# Mutations in a Nanobody Against a RelE/ParE-Family Toxin

The target was a toxin of the RelE/ParE family from Aequorivita, the toxic half of a type II toxin–antitoxin system; the sequence used may be a single domain of it. The binder was a nanobody, numbered sequentially along the chain shown.

Target sequence: MDFNLEFSREADIEFNTIDCFFCAIGVGARFHKDFHLQMMRIQSNPFQFQVRYGDIRIVHLKDFKYSIHYNVVNETITVLRILNQHQSY

Starting nanobody: QVQLQESGGGLVQAGGSLRLSCTASGRTFGIYVMGWFRQAPGKEREFVATVADDDSRTDYADSVKGRFTISRDNAKNTVYLQMNSLKPEDTAVYYCAALTVRGLSLTNLTLYWGQGTQVTVSS

In silico complex, binder last:
């Protein structure tokens, strides 16, 4: 089953901010790859990761201390936040 | 648009090995991640392995770590899955997948799927 993919305004801003930071210190390409590997897993089966709070599921990046927060509503995956793993939510 | 074609599936006895291949064609620029997924009858599709475009980054499902190895030949637009020490639980249709980035936004992602190749592991 194909899912539509959306990014919230907050998540789009967060991605670009994190990307800018990691590119500035020379690791942007590695951040992109880690992020995209996790996005592939989410898009393949968004239900494989259990709900953590509300209707939100969380996937951690492997090499960076960031997590992807998303939900699934009506065959649409919405990436809601991209947060440092030590942040409260 | 990207087309994916799997090959290498078949019947093998438990403990045996198979090597799956998946070749991408069409607009293959912008493929960032390729991977393998599998679906057994009556079960949801599950992640098996992924590899980034420079094969320096790989990820595996816990159930296959140490037994399966993913690799990629970018010159051939091909991803491979070497499956060793096969178990009956590995029986499934194996699907190749490719994640592309379209345009200038790294969040504009499209996931493409192959048609699948059957792997059957007999006890």
């Amino acid at each position: 089953m194909d899912f539509n993919l959306e990014f919230s305004r907050e998540a789009d801003i967060e991605f670009n901010t994190i990307d800018c930071f990691f590119c500035a210190i020379g690791v942007g390409a590695r951040f992109h790859k880690d992020f995209h590997l996790q996005m592939m897993r989410i898009q393949s089966n968004p239900f494989q990761f259990q709900v953590r709070y509300g209707d939100i599921r969380i996937v951690h990046l492997k090499d960076f201390k960031y997590s992807i927060h998303y939900n699934v509503v009506n065959e649409t995956i919405t990436v809601l936040r991209i947060l440092n793993q030590h942040q409260s939510y | 648009q990207v087309q994916l074609q799997e090959s290498g599936g078949g019947l093998v006895q438990a403990g045996g090995s198979l090597r799956l291949s998946c070749t991408a064609s069409g607009r293959t620029f912008g493929i960032y991640v390729m991977g393998w997924f599998r679906q057994a009858p009556g079960k949801e599709r599950e992640f098996v392995a992924t590899v980034a475009d420079d094969d320096s980054r790989t990820d595996y499902a816990d159930s296959v770590k140490g037994r399966f190895t993913i690799s990629r030949d970018n010159a051939k637009n091909t991803v491979y899955l070497q499956m060793n020490s096969l178990k009956p639980e590995d029986t499934a249709v194996y699907y190749c997948a490719a994640l592309t980035v379209r345009g200038l936004s790294l969040t504009n992602l499209t996931l493409y799927w192959g048609q699948g190749t059957q792997v059957t592991v007999s006890s």

The site on the target is mostly helical. Its helices offer greasy side chains (F15, F35, L37, M39, M40) beside basic or polar ones (H32, K33, H36, R41, Q43). Strand residues L5, F7 and I82 add a further hydrophobic patch, and loop residues N45, K62 and D63 lie in the same site. The starting nanobody met this surface with all three CDRs and part of its framework.

Everything below is computed: structures were modelled, and each verdict came from a model's scoring of the interface, not from a laboratory measurement. Each trial was compared with the best design so far, called the template.

## 1. Trial 1: L111I

L111, in CDR3 of the binder, packed against M40, Q43 and S44 of the target. The mutation L111I was predicted to bind much worse, and the template was kept. The model gave no confident placement for I111. Leucine and isoleucine are equally large and equally greasy, so the contacts do not explain so large a loss.

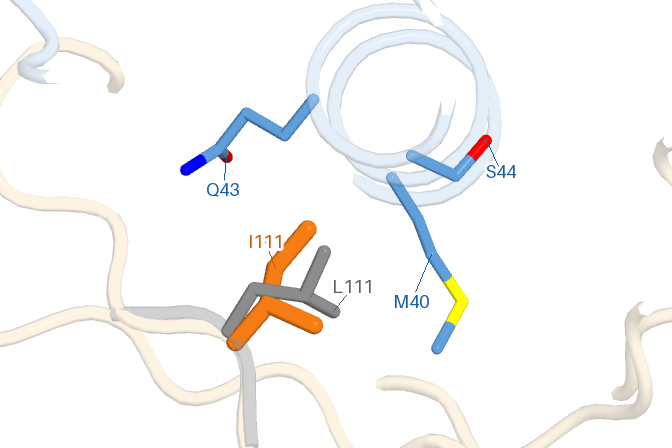
L111I, with the old side chain in gray, the new one in orange and target residues M40, Q43 and S44 in blue; the variant is laid onto the earlier design's pose. Each close-up shows one of several predicted models, with close polar atoms joined by dashes; the description keeps to bonds found in a majority of the models.

## 2. Trial 2: Y32K + T107S

Y32 in CDR1 packed on target H36, while T107 in CDR3 lay against F7 and F15. Together, the two mutations were predicted to be harmless: binding came out about the same, so the template did not change. K32 still packed on H36, but S107 had no lasting contact with the target. L106 of the binder gained contacts with F7 and F35, which may have offset that loss.

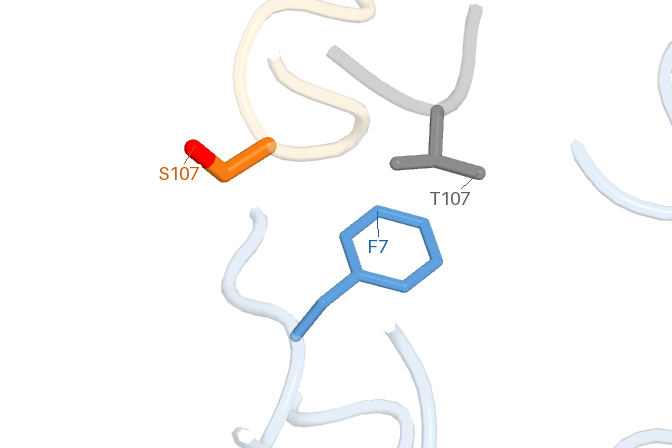
T107S near target residue F7, with the old binder laid onto the new pose.

## 3. Trial 3: D54G + A97V

D54, in CDR2, formed a salt bridge with target K33. A97, at the start of CDR3, made only slight contact with M40. The pair was predicted to impair binding, and the template stayed. Neither new residue was placed with confidence. Glycine cannot replace the negative charge facing K33, a likely part of the cost, though A97V was not tested separately.

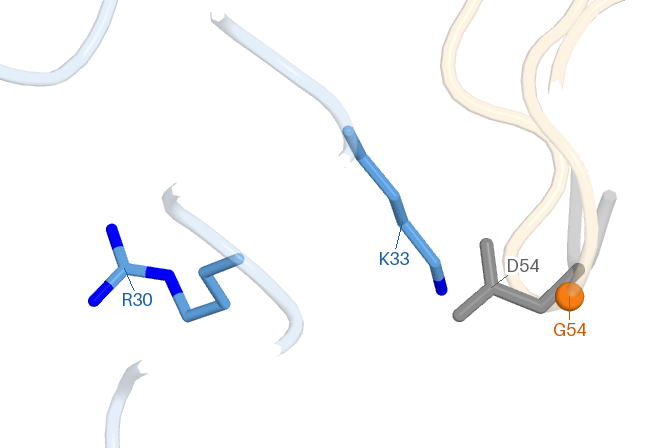
D54G near target residues R30 and K33.

## 4. Trial 4: D59S

D59, in CDR2, formed salt bridges with R41 and K62 of the target. D59S alone was predicted to be severely harmful, and the template was retained. No reliable contacts could be read for S59. Serine is polar but uncharged, so the loss of a negative charge between two basic residues is the probable reason.

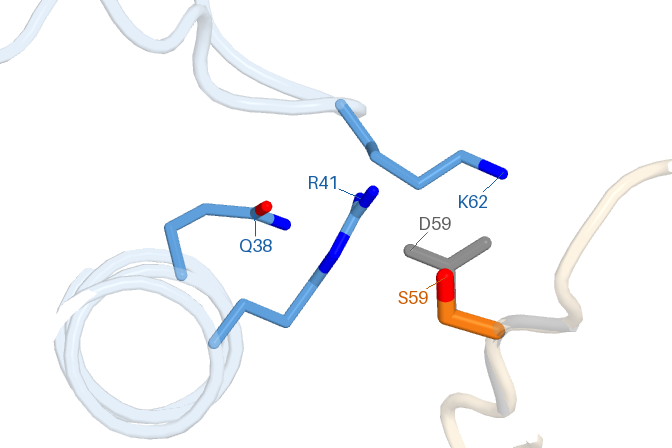
D59S near target residues Q38, R41 and K62, with the variant laid onto the earlier design's pose.

## 5. Trial 5: T50K + D53N

Both mutations fell in CDR2, where T50 packed on target M40 and D53 formed a salt bridge with K33. The combination was predicted to bind far worse and was not carried forward. The model was not confident where K50 or N53 would sit. D53N removes a charge that suited K33, and T50K puts a charge beside greasy M40; either could have contributed, and the trial cannot separate them.

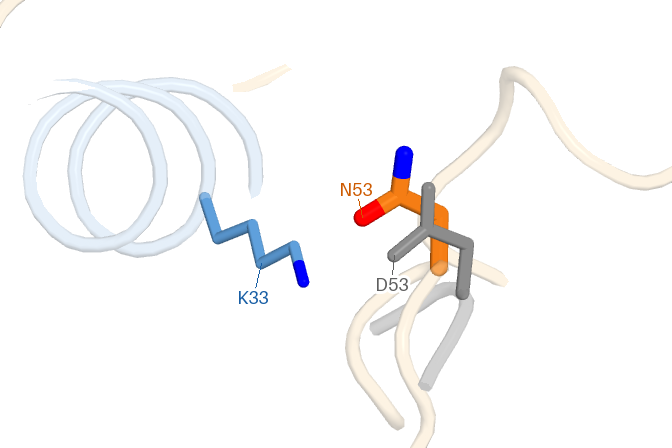
D53N near target residue K33, with the variant laid onto the earlier design's pose.

## 6. Trial 6: A98L + L99I

These neighbors sit in CDR3. A98 only grazed target M40, whereas L99 packed on H36, M39 and M40. Changing both was predicted to impair binding severely, and the template stood. Neither side chain had a trustworthy new position. The added bulk of L98 may have been hard to fit, but the effect of L99I cannot be told apart from it.

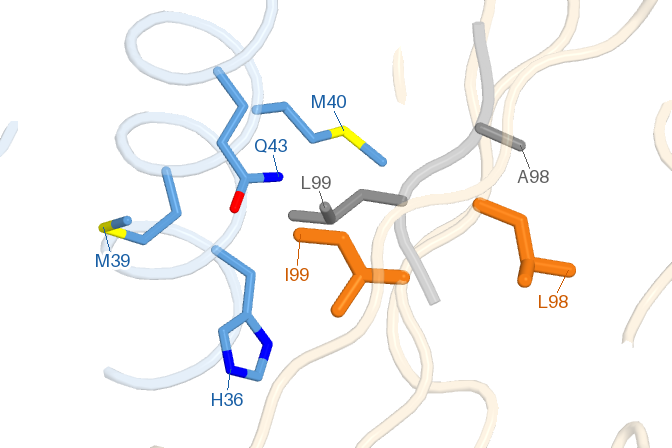
A98L and L99I near target residues H36, M39, M40 and Q43.

## 7. Trial 7: G35H

G35, in CDR1, had no side chain and lightly touched target M40. G35H was predicted to be strongly harmful, leaving the template as it was. H35 could not be placed confidently. A histidine is far larger than a glycine, and the interface probably had no room for it.

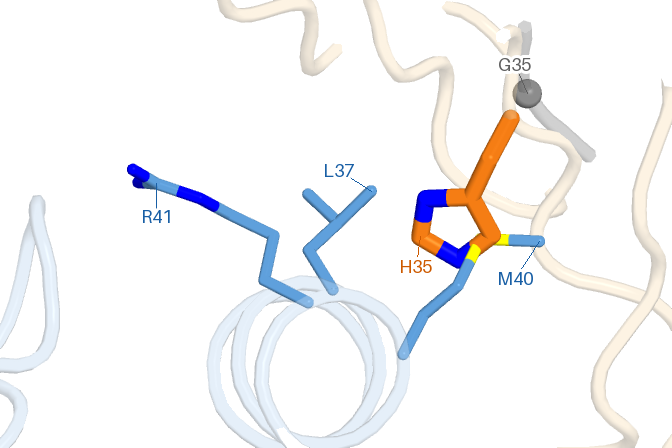
G35H near target residues L37, M40 and R41, with the variant laid onto the earlier design's pose.

## 8. Trial 8: D59Y + L111Q

This trial returned to two positions: D59, with its salt bridges to R41 and K62, and L111, packed on M40, Q43 and S44. The double mutant was predicted to bind much worse, and the template was unchanged. No confident contacts emerged for Y59 or Q111. The pair swapped a charge for an uncharged ring and a greasy side chain for a polar one, and both changes plausibly hurt.

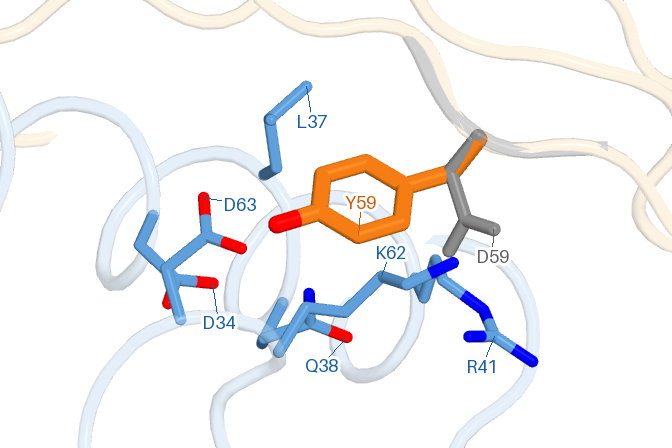
D59Y near target residues D34, L37, Q38, R41, K62 and D63, with the variant laid onto the earlier design's pose.

## 9. Trial 9: R57S + L111I

R57, in CDR2, formed a salt bridge with target D63 but also sat close to the like-charged R30. L111 still packed on M40, Q43 and S44. Together the mutations were predicted to improve binding, and the double mutant became the template.

The modelled pose shifted. S57 scarcely touched K33, while I111 packed on M39, M40 and Q43. S105 of the binder gained a hydrogen bond to D12, although D53 lost its salt bridge with K33. Relief of the repulsion between R57 and R30 may have helped, but R57S was never tested alone. L111I had failed by itself in the starting design, so its effect seems to depend on its surroundings.

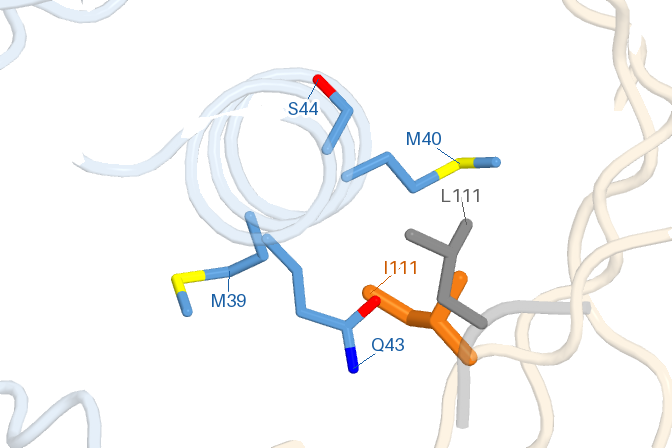
L111I near target residues M39, M40, Q43 and S44.

## 10. Trial 10: V33Q + L104S

In the new template, V33 of CDR1 packed only on target M40, and L104 of CDR3 had no steady contact. The pair was predicted to be greatly helpful, the result was far better binding, and it became the template.

Q33 now hydrogen-bonded to H36 and to the backbone of K33, while packing on K33, H36 and M40. S104 lightly touched D12, F15 and N16. Elsewhere, L106 of the binder reached F7 and F35, and its backbone hydrogen-bonded to D12. A polar side chain able to hydrogen-bond probably suited the K33–H36 region better than valine, though L104S may share the credit.

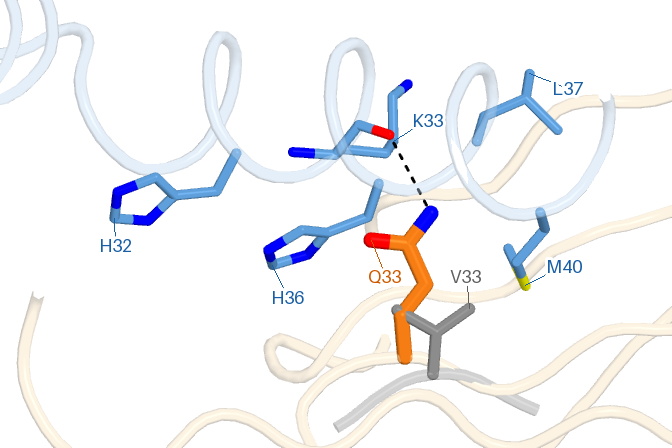
V33Q near target residues H32, K33, H36, L37 and M40.

## 11. Trial 11: S57I + I111S

S57 barely met target K33, while I111 packed on M39, M40 and Q43. The two mutations were predicted to bind far worse, so the template was kept. I57 did gain packing on A29, R30 and K33, and S111 hydrogen-bonded to Q43. That bond probably did not repay the greasy contact lost with M39 and M40, but the pair leaves the blame unassigned.

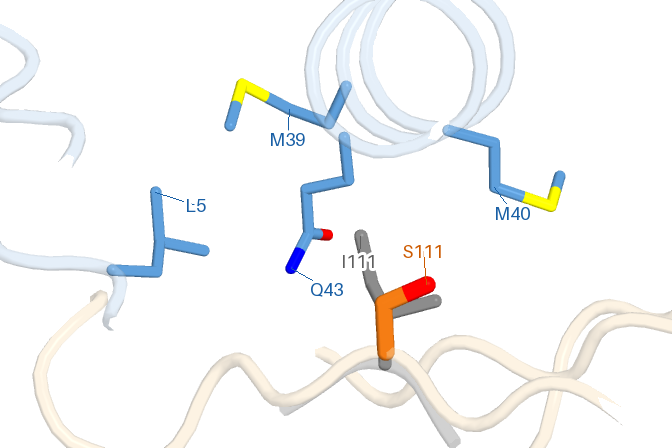
I111S near target residues L5, M39, M40 and Q43.

## 12. Trial 12: S57Y

S57 was mutated alone, again from its faint contact with target K33. S57Y was predicted to be harmful, and the template held. Y57 packed on K33, and D54 regained a salt bridge with the same lysine. Q33, however, lost its packing on K33 and all its listed contacts with H36. The larger side chain may have gained its own contact at the expense of Q33.

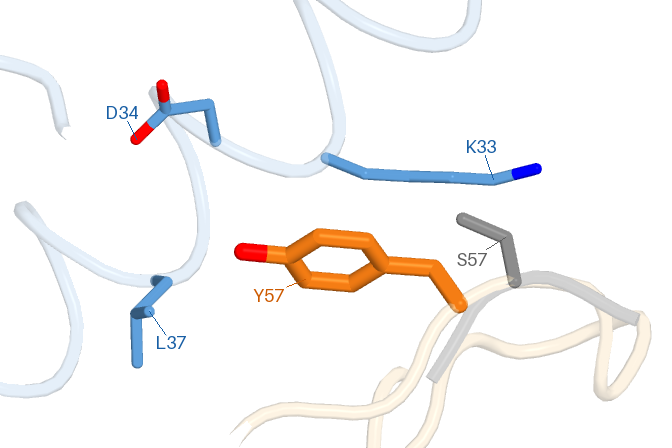
S57Y near target residues K33, D34 and L37.

## 13. Trial 13: D59L + V101T

D59 now formed a salt bridge with target K62 alone, and V101 of CDR3 slightly touched H36. The pair was predicted to impair binding badly, and the template remained. Neither L59 nor T101 had a dependable position. Leucine cannot pair with the charge on K62, which likely mattered, although V101T was changed at the same time.

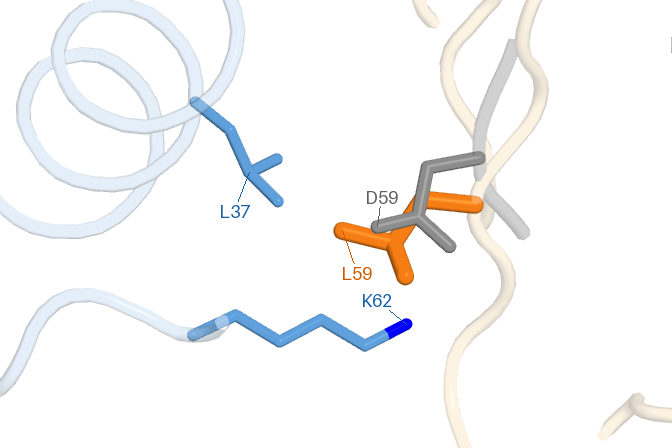
D59L near target residues L37 and K62.

## 14. Trial 14: Y32K

Y32 of CDR1, by now only glancing against target H36, was mutated alone. Y32K was predicted to bind better, and it became the template. K32 touched H36 just as lightly, and the one listed gain was L99 of the binder packing on M40. These contacts do not clearly explain the improvement.

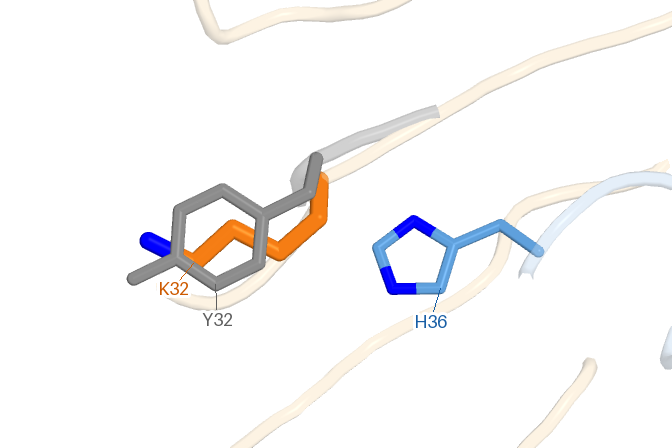
Y32K near target residue H36.

## 15. Trial 15: L106F + L109D

Both residues lie in CDR3. L106 packed on target F7, F15 and F35, with its backbone hydrogen-bonded to D12; L109 packed on F7. The double mutant was predicted to bind much worse and was dropped. The model offered no confident contacts for F106 or D109. A charge beside greasy F7 is a likely problem, but L106F may also have done harm.

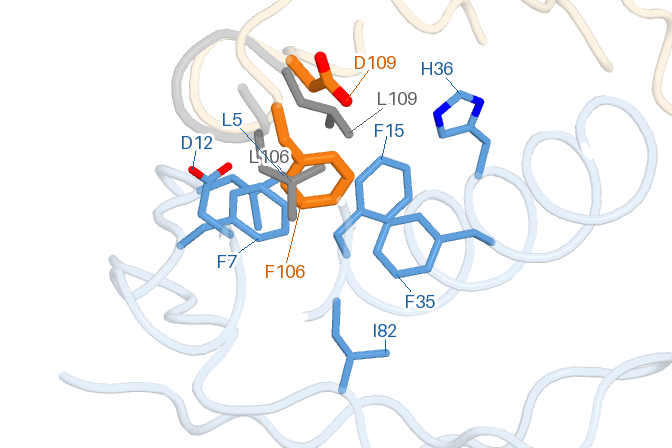
L106F and L109D near target residues L5, F7, D12, F15, F35, H36 and I82.

## 16. Trial 16: A97S + S104A

A97 brushed target M40, and S104 lightly touched D12, F15 and N16. The pair was predicted to be harmful, and the template stayed in place. S97 gained a hydrogen bond to H36, but A104 had no steady contact. The pose also shifted: Q33 lost its packing on M40, and F37 of the framework lost R41 and S44. These losses may have outweighed the new bond.

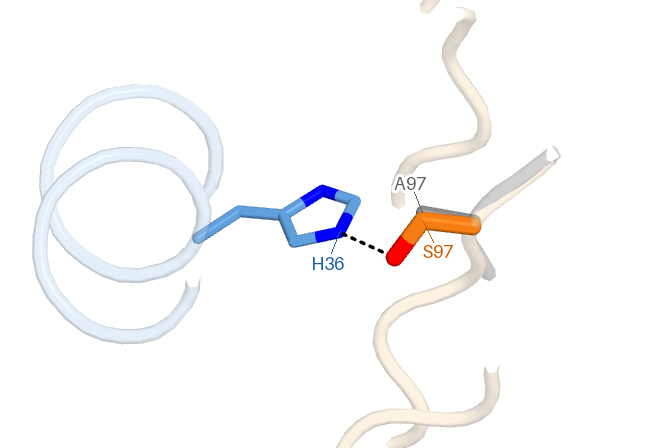
A97S near target residue H36, with the old binder laid onto the new pose.

## 17. Trial 17: I111F

I111 packed on target M39, M40 and Q43. I111F was predicted to impair binding severely, so the template was not replaced. F111 kept those three contacts and added L5. Meanwhile Q33 lost its packing on K33 and its hydrogen bond to H36, and F47 lost R41. The bulkier ring probably disturbed the surrounding interface.

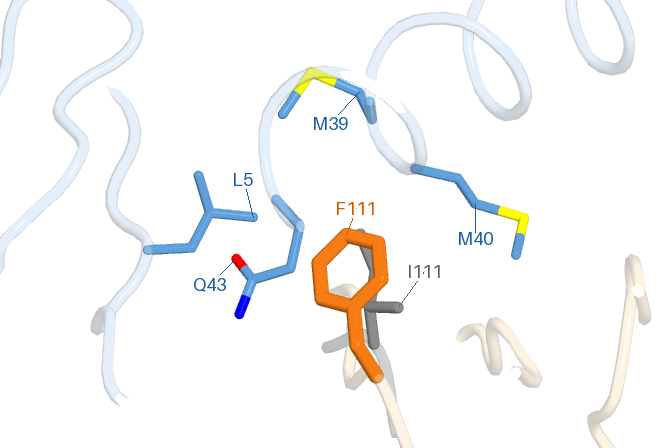
I111F near target residues L5, M39, M40 and Q43.

## The best design

The best design was the template set in trial 14, carrying Y32K, V33Q, R57S, L104S and L111I. It was predicted to bind far better than the starting nanobody, with a confident modelled interface.

Final nanobody: QVQLQESGGGLVQAGGSLRLSCTASGRTFGIKQMGWFRQAPGKEREFVATVADDDSSTDYADSVKGRFTISRDNAKNTVYLQMNSLKPEDTAVYYCAALTVRGSSLTNLTIYWGQGTQVTVSS

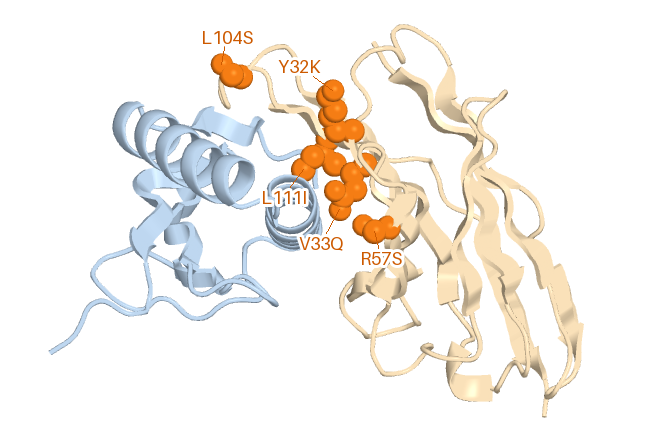
The whole final complex, with the target in pale blue, the binder in pale orange and the side chains that differ from the start as orange spheres.

## What this target wants from a binder

The predictions favor an acid at binder position 59, facing the target's basic K62. Serine alone was strongly harmful there, and tyrosine and leucine failed in pairs.

Position 111 favors a greasy, aliphatic side chain against M39 and M40. Leucine served the starting design and isoleucine the best one, but the swap failed when made alone at the start. Phenylalanine alone was harmful, and glutamine and serine failed in pairs.

At position 33, glutamine suited K33 and H36, although it arrived with L104S. Position 32 accepted lysine, for reasons the contacts leave open. Position 57 favored a small serine over tyrosine; isoleucine also failed there, but alongside I111S.

Leucines at 99, 106 and 109 carry the CDR3 contact with the target's hydrophobic surface. Their replacements all failed, though only in pairs. Position 35 is best left as glycine.

What to avoid, then, is losing the charge at 59, adding bulk at 35 or 57, and, more tentatively, placing polar or charged groups against the greasy patch. New contacts alone are a poor guide: several mutations gained them and were still predicted to bind worse.